# Reshaping a nanobody against ribosomal protein uL29c

The site on large ribosomal subunit protein uL29c, from Nemaliophycidae, posed a mixed chemical problem. A binder had to accommodate both an N-terminal loop with exposed backbone groups and helices where greasy side chains lay among charged ones.

Target sequence: MKILSSSTIRTLDSKQIQVEIVNLKKILFDFRLKQATRQSIKPHLIQMYKRQLARVMTIEHQQNIGKNLST

Starting nanobody: QVQLVESGGGSVQAGGSLRLSCAASGSISSIRTMAWFRQAPGKGREGVAVIDSNGNYVDAVKGRFTISQDNAKNTLYLQMNSLKPEDTAMYYCAAAGLLFALGSSFSDENFLYWGQGTQVTVSS

Folding the sequences together gives this model.
């Protein structure tokens, strides 16, 4: 089972992208709380969610540039 | 934080049926994918069925087990029919905050939240 690729994420509309960003940030905030309270979290999960958030935010930025119709 | 609690396990004769439930609570709006796993004694944990928030699903025990969910009650179900002694295992509910390309195999490594498990025992 593989996480959704960048090309698949680009097929989502802007509302779906915003929802994903909010949800990923909530999960990563929970990770920071667990680390601050010394609870164990598998490191590969942290990296999976960090990488996905960065990917989705990059795609959001690319979509915003496209809406402005750069020459 | 997401909490998962399984219920509905027990002992049943071969050929019988059980319905497992998994109640989710906490930050459940972040859940995108849910699954059932099982682990028999001396074996690794294996995926049984997976469903995502878009309604896509895959099951590994085709024709006998059905995954479903009730979003109003935040509950995941596994309907298990035609049970066999080899279905005896600890069954786990799991959840992830990511969407995946659902395939014929799914790994427990991808799931962030886990329940305590419920025992299913099928006697011949």
């Amino acid at each position: 089972m593989k996480i959704l690729s960048s090309s698949t994420i680009r097929t989502l509309d802007s509302k779906q992208i915003q929802v994903e960003i909010v949800n990923l940030k909530k999960i990563l905030f929970d990770f920071r709380l667990k680390q601050a309270t010394r609870q164990s979290i598998k490191p590969h999960l942290i990296q999976m969610y960090k990488r996905q958030l960065a990917r989705v935010m990059t795609i959001e930025h690319q979509q915003n540039i496209g809406k402005n119709l750069s020459t | 934080q997401v909490q998962l609690v399984e219920s509905g396990g027990g002992s049943v004769q071969a050929g019988g049926s059980l319905r497992l439930s998994c109640a989710a609570s906490g930050s459940i709006s972040s859940i995108r994918t849910m699954a059932w796993f099982r682990q028999a004694p001396g074996k690794g944990r294996e995926g049984v069925a997976v469903i995502d928030s878009n309604g896509n699903y895959v099951d590994a025990v085709k024709g006998r087990f059905t995954i479903s969910q009730d979003n109003a009650k935040n509950t995941l179900y596994l309907q298990m029919n035609s049970l066999k002694p080899e279905d005896t295992a600890m069954y786990y509910c799991a959840a992830a905050g990511l969407l995946f390309a659902l395939g014929s195999s799914f790994s427990d490594e991808n799931f962030l939240y886990w329940g305590q498990g419920t025992q299913v025992t099928v006697s011949s």

All structures and binding effects were predicted in silico, not measured. Each design was made from the current lead, initially the starting nanobody, and compared with it. Numbering is sequential, without an antibody scheme. Replacements were always in the nanobody, whose binding loops are CDR1, CDR2 and CDR3.

## Design 1

Three replacements came together: Ser30 to Gly in CDR1, and Gly97 to Ser and Asn110 to Asp in CDR3. Ser30 had touched target Ile27, Gly97's backbone had hydrogen-bonded to target Tyr49, and Asn110 had engaged target Met1 and Met48. Predicted binding was weaker. No reliable pose emerged, leaving the cause unresolved.

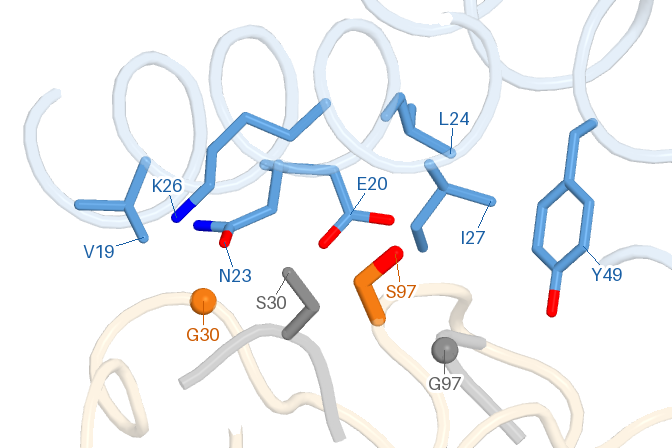
Gly97 to Ser and Ser30 to Gly near target Ile27 and Tyr49, with old side chains gray, new ones orange and target residues blue. Only one of the repeated predictions is pictured each time, with dashes for its possible hydrogen bonds; the text counts only contacts that most of the models share.

## Design 2

Glu109 to Asn removed a charge from a CDR3 residue whose backbone hydrogen-bonded to target His44. The score was essentially unchanged, so the lead stayed. Asn109 kept the bond, which needs no particular side chain, and also leaned against His44.

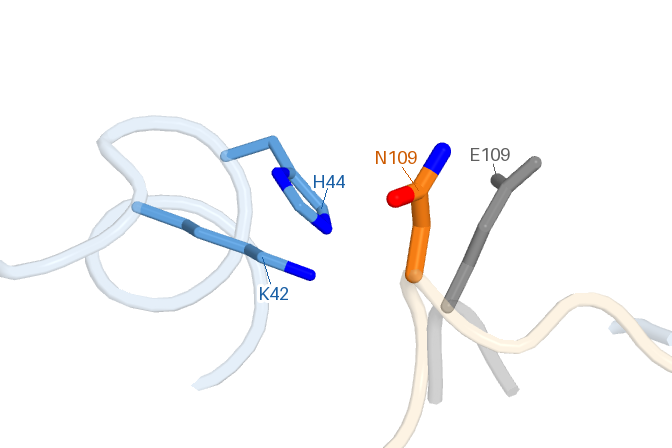
Glu109 to Asn beside target Lys42 and His44.

## Design 3

CDR3 received Gly97 to Leu, Phe100 to Asn and Ser105 to Phe. Phe100 had nestled against target Met1, Lys2, Ile3 and Met48, while the backbones of Gly97 and Ser105 had bonded to target Tyr49 and Met1, respectively. The design was inferior by the score and could not be placed reliably. Crowding at 97 or losing the greasy ring at 100 may have contributed.

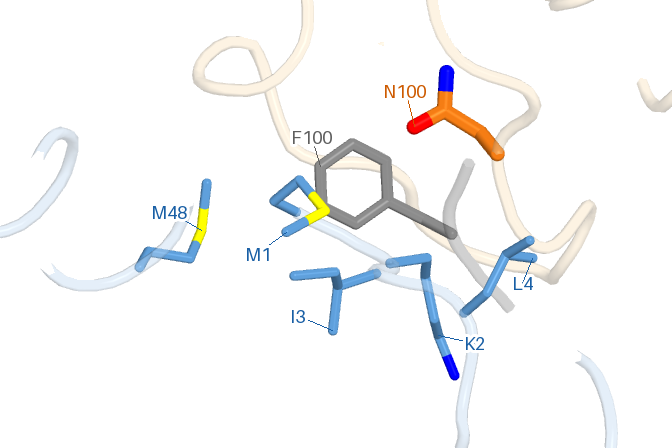
Phe100 to Asn among target Met1, Lys2, Ile3 and Met48.

## Design 4

Ala101 to Glu lengthened a CDR3 residue that shared a backbone hydrogen bond with target Lys2. Predicted binding became stronger, making this the current lead. Glu101 kept that bond, lay against target Leu4 and hydrogen-bonded to the backbone of target Ser5. Its reach and hydrogen-bond-accepting carboxylate probably suited this exposed loop.

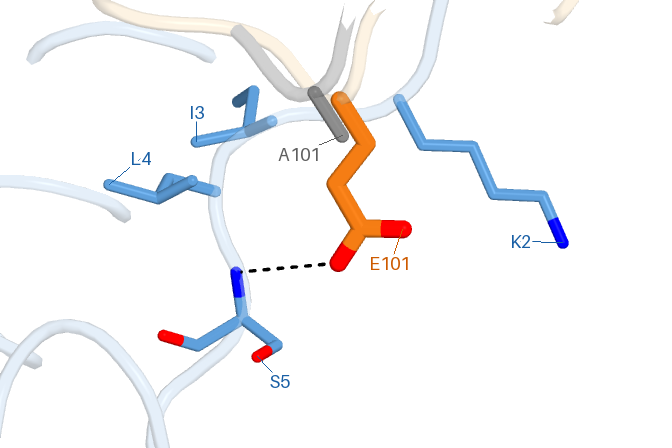
Ala101 to Glu alongside target Lys2, Leu4 and Ser5.

## Design 5

Leu98 to Asn altered a CDR3 side chain surrounded by target Ile3, Met48, Tyr49 and Gln52. The result was far inferior by the score, with no dependable pose. An amide resembles leucine in size but is costly to strip of water, so this largely hydrophobic patch probably disfavored its polarity.

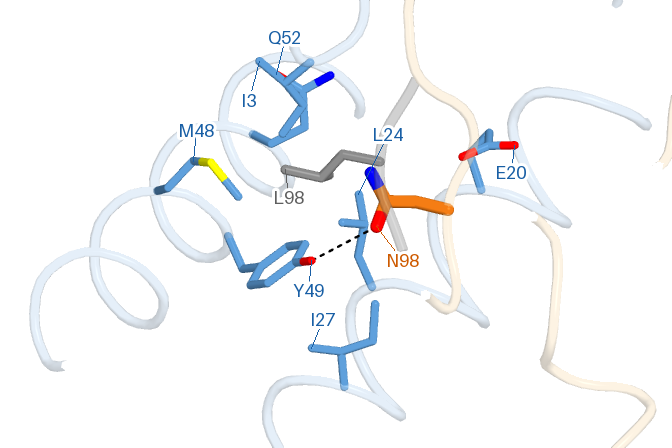
Leu98 to Asn amid target Ile3, Met48, Tyr49 and Gln52.

## Design 6

Phe111 to Tyr and Leu112 to Tyr introduced phenols into CDR3. Phe111 had rested against target Met1, and Leu112 against target Phe31 and Tyr49. Predicted binding weakened, and the pose was uncertain. Either the hydroxyls or the extra bulk may have suited these greasy contacts poorly.

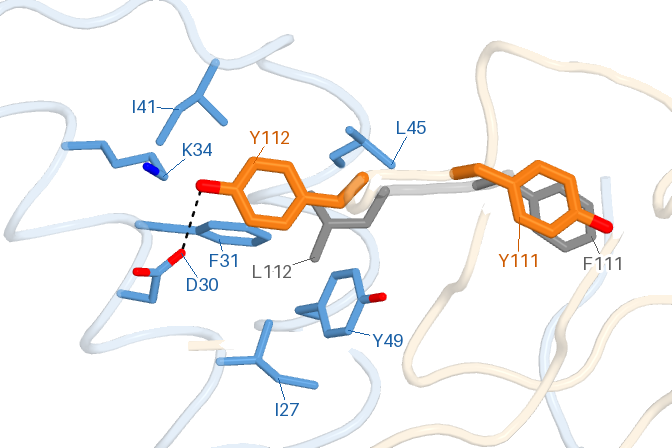
Phe111 to Tyr and Leu112 to Tyr, with target Phe31, Leu45 and Tyr49.

## Design 7

Phe100 to Leu, Glu101 to Thr and Asn110 to Asp changed residues gripping the target's N-terminal loop, between Met1 and Ser5. By the score, the combination was inferior. Leu100 retained only target Met1, and Thr101 held target Lys2 but lost Leu4 and Ser5. Asp110 touched target Met1 and hydrogen-bonded to His44. The smaller side chains at 100 and 101 plausibly covered too little of the loop.

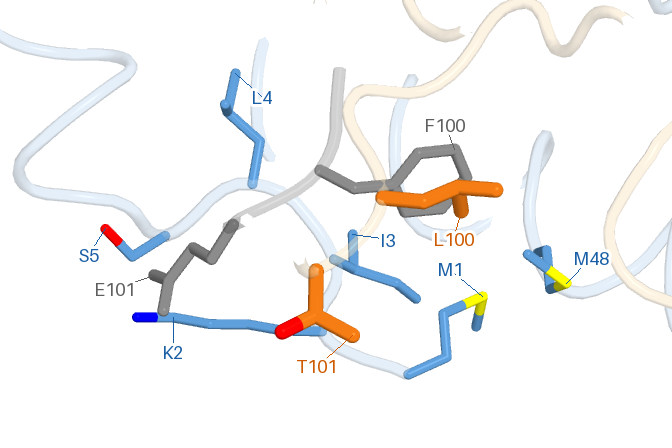
Phe100 to Leu and Glu101 to Thr along target Met1 through Ser5.

## Design 8

Gly97 to Ile, Leu98 to His and Phe106 to Asp were combined in CDR3. Gly97 and Leu98 had adjoined target Tyr49, and Phe106 had touched target Met1. Binding was predicted to be much weaker, and no convincing complex formed. Bulk at 97 and polarity at formerly hydrophobic contacts were all plausible causes.

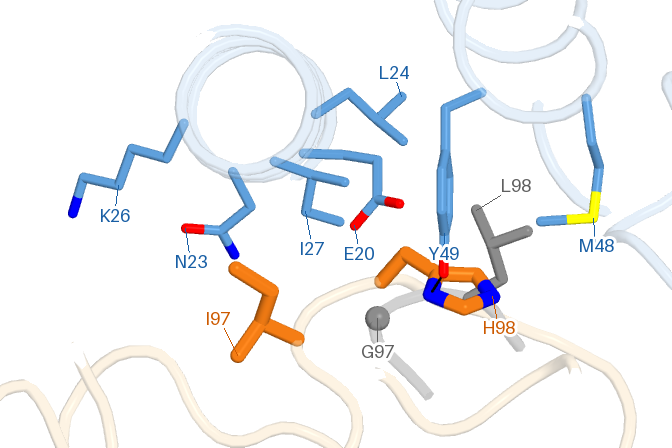
Gly97 to Ile and Leu98 to His near target Leu24, Met48 and Tyr49.

## Design 9

CDR1 received Ser29 to Gln and Arg32 to Tyr. Ser29 had grazed target Asn23, whereas Arg32 had formed a salt bridge with target Glu20. This design proved far inferior by the score, and its placement was unreliable. Tyrosine cannot supply that charge pairing, a likely explanation, although Gln29 may have contributed.

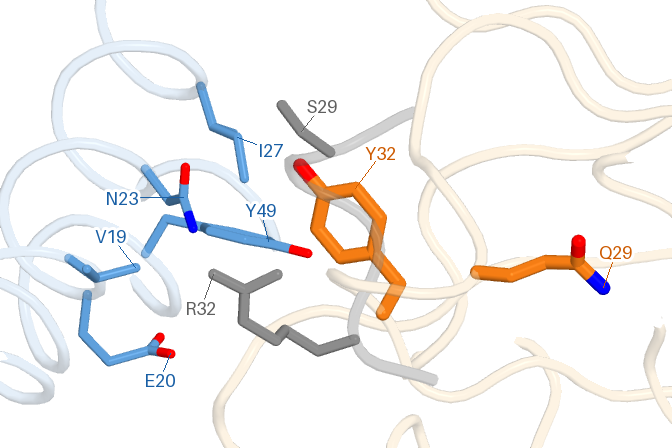
Ser29 to Gln and Arg32 to Tyr, overlaid on the earlier pose near target Glu20 and Asn23.

## Design 10

Tyr57 to Arg in CDR2 accompanied Leu98 to Val and Asn110 to Asp. Tyr57 had no lasting target contact, Leu98 occupied the patch around target Tyr49, and Asn110 bonded to target Met1's backbone. Predicted binding was comparable, and the lead stayed. Arg57 remained uninvolved, while Asp110 kept its bond and added one to target His44. Val98 lost target Met48 but retained Ile3, Tyr49 and Gln52, suggesting that a smaller hydrophobe could serve.

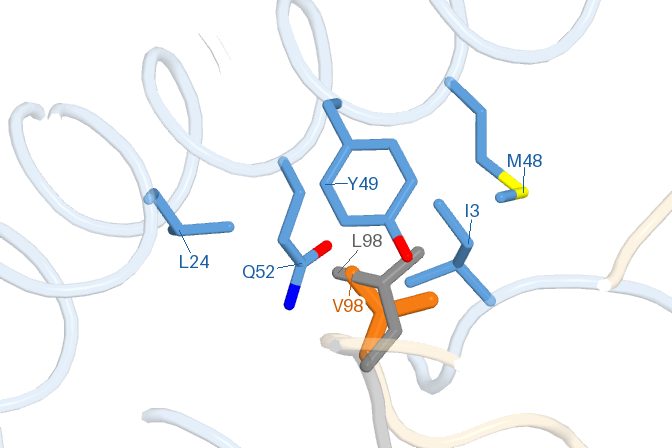
Leu98 to Val among target Ile3, Met48, Tyr49 and Gln52.

## Design 11

Gly97 to Phe, made alone, added a ring where the nanobody's backbone bonded to target Tyr49. Predicted binding was weaker, without a trustworthy pose. Every design replacing this glycine had now fared worse, suggesting that the position lacked room or needed glycine's backbone flexibility.

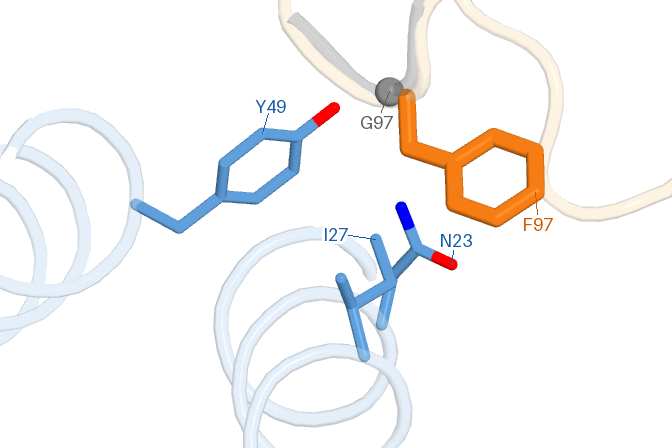
Gly97 to Phe near target Asn23, Ile27 and Tyr49.

## Design 12

Ser107 to Gly altered a CDR3 residue without steady target contact, and Asn110 to Gln lengthened the amide bonded to target Met1's backbone. The score showed no clear difference, and neither was kept. Gln110 preserved the bond and touched Met1, apparently substituting adequately. Gly107 remained uninvolved.

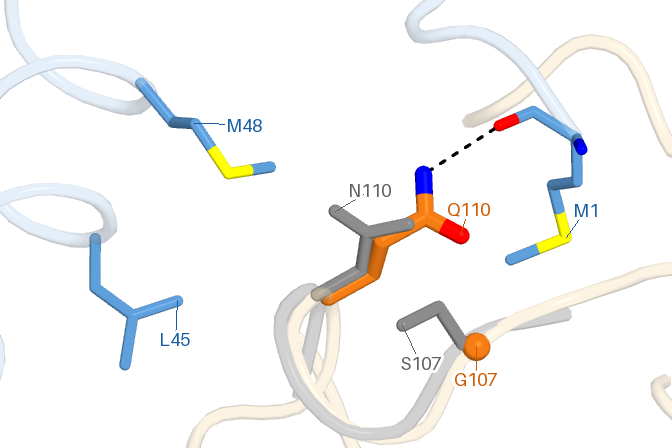
Ser107 to Gly and Asn110 to Gln, with target Met1, Leu45 and Met48.

## Design 13

Asn54 to Tyr in CDR2 joined Leu98 to Val and Gly103 to Ser in CDR3. Only Leu98 had made steady contacts, around target Tyr49. The design was superior by the score, and all three replacements entered the current lead.

Tyr54 lay against target Leu12 and Gln16 and hydrogen-bonded to Glu20, using its ability to both cover surface and bond. Val98 kept target Ile3 and Tyr49, Ser103 brushed target Met1, and nanobody Ser29 gained a bond to target Lys26. The broader footprint may have helped, but no replacement was tested alone.

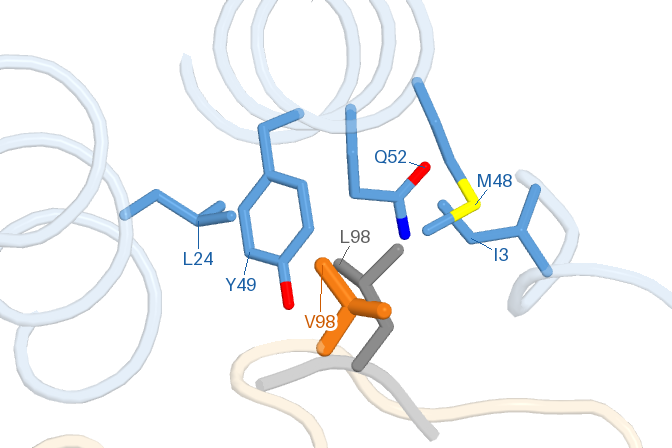
Leu98 to Val beside target Ile3, Leu24 and Tyr49.

## Design 14

Ser105 to Tyr enlarged a CDR3 residue joined to target Met1 backbone to backbone. Predicted binding held level, so serine stayed. The bond persisted and the ring found no partner, suggesting that the side chain mattered little.

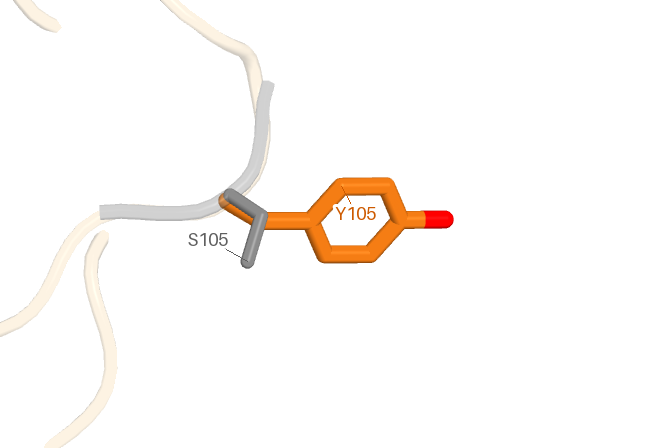
Ser105 to Tyr, with no target residue close enough to draw.

## Design 15

Tyr54 to Gly removed the ring touching target Leu12, Gln16 and Glu20, while Phe106 to Tyr added a hydroxyl to a ring touching target Met1. The design roughly tied with the current lead, which was retained. Gly54 lost those contacts and Tyr106 kept Met1. Nanobody Arg32 picked up target Gln16 and Val19, perhaps compensating, so Tyr54 did not appear indispensable.

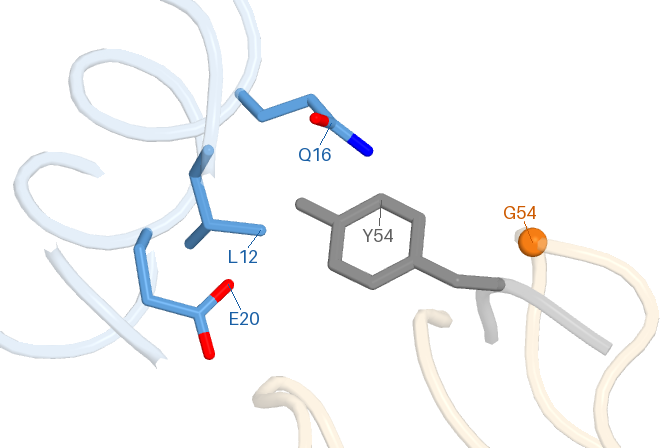
Tyr54 to Gly opposite target Leu12, Gln16 and Glu20.

## Design 16

Ser30 to Lys was paired with Asn110 to Asp. Ser30 had touched target Ile27, while Asn110 now only skimmed target Met1, His44, Leu45 and Met48. Predicted binding was stronger, and this became the current lead.

Lys30 kept Ile27 and formed a salt bridge with target Asp30, suiting a spot where a greasy residue neighbors an acid. Asp110 bonded to Met1's backbone and touched Met48. These gains apparently outweighed losses elsewhere, including the Ser29 and Ser105 hydrogen bonds, though neither replacement was isolated.

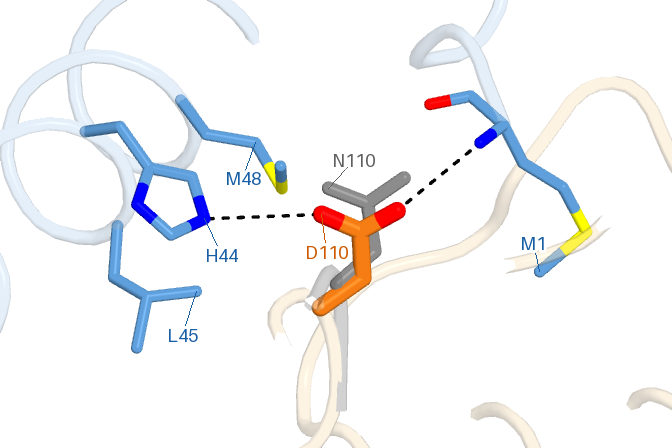
Asn110 to Asp among target Met1, His44, Leu45 and Met48.

## Design 17

Glu109 to Lys reversed the charge of the residue whose backbone bonded to target His44. The variant was inferior by the score. The bond survived, so the contacts offered no explanation. Since neutral asparagine had been tolerated, repulsion from nearby target Lys42 was one possibility.

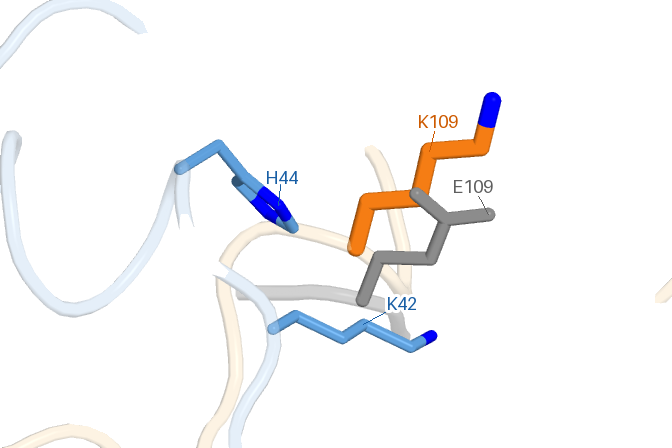
Glu109 to Lys near target Lys42 and His44.

## Design 18

Lys30 to Ser, Val98 to Ile and Phe100 to Ile were made together. Lys30 had engaged target Ile27 and Asp30, Val98 target Leu24, Tyr49 and Gln52, and Phe100 the target's N-terminal residues and Met48. Predicted binding was much weaker.

Ser30 made only a backbone bond to target Asn23, Ile98 exchanged Leu24 for Met48, and Ile100 merely grazed target Ser5. Nanobody Val50 and Phe106 also released target Met1. Losing the salt bridge and the aromatic anchor probably both hurt.

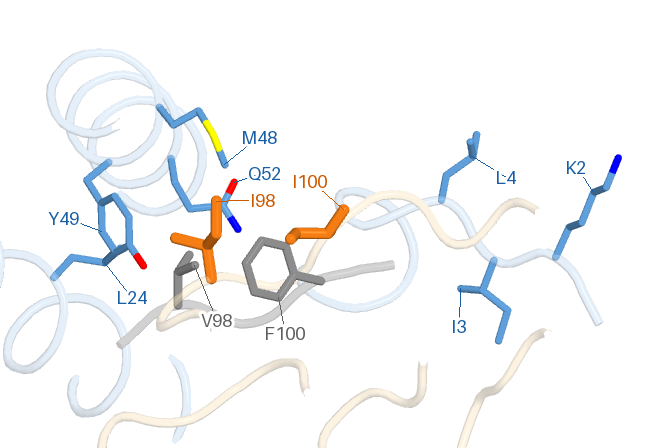
Val98 to Ile and Phe100 to Ile, with target Ile3, Leu24, Met48 and Tyr49.

## The final design

Design 16 was best overall, carrying Ser30 to Lys, Asn54 to Tyr, Leu98 to Val, Ala101 to Glu, Gly103 to Ser and Asn110 to Asp. It was far superior to the start by the score, although its modelled interface was only moderately confident.

Final sequence: QVQLVESGGGSVQAGGSLRLSCAASGSISKIRTMAWFRQAPGKGREGVAVIDSYGNYVDAVKGRFTISQDNAKNTLYLQMNSLKPEDTAMYYCAAAGVLFELSSSFSDEDFLYWGQGTQVTVSS

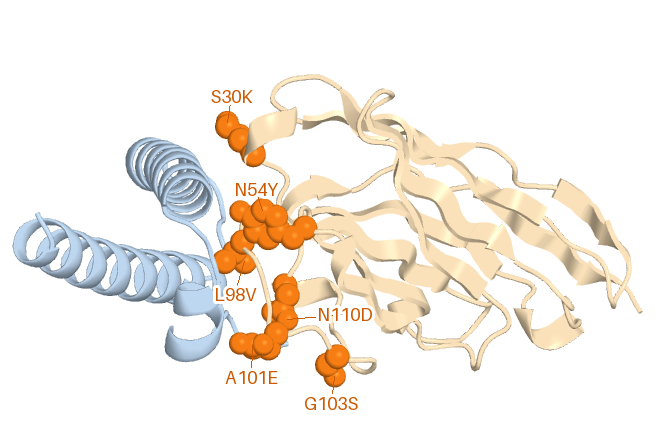
The final complex, with the target pale blue, the nanobody pale orange and side chains differing from the start as orange spheres.

## What this target wants

The predictions favored a CDR3 with glycine at 97 and leucine or valine at 98, both beside target Tyr49. They also favored Phe100 against the target's N-terminus and Met48, and Glu101 reaching target Ser5 and, in the final model, Thr8. Nanobody Phe106 and Phe111 covered target Met1, while Leu112 met target Phe31 and Tyr49.

Along the target's helix, complementary charges appeared useful: nanobody Arg32 opposite Glu20, and Lys30 opposite Asp30. Tyr54 added contact but seemed optional, position 105 accepted a ring, and position 110 accommodated an amide or an acid.

The clearest things to avoid, each tested alone, were a bulky residue at 97, a polar amide at 98 and lysine at 109. Combined replacements also cautioned against losing Phe100 or Arg32, or placing tyrosines at both 111 and 112.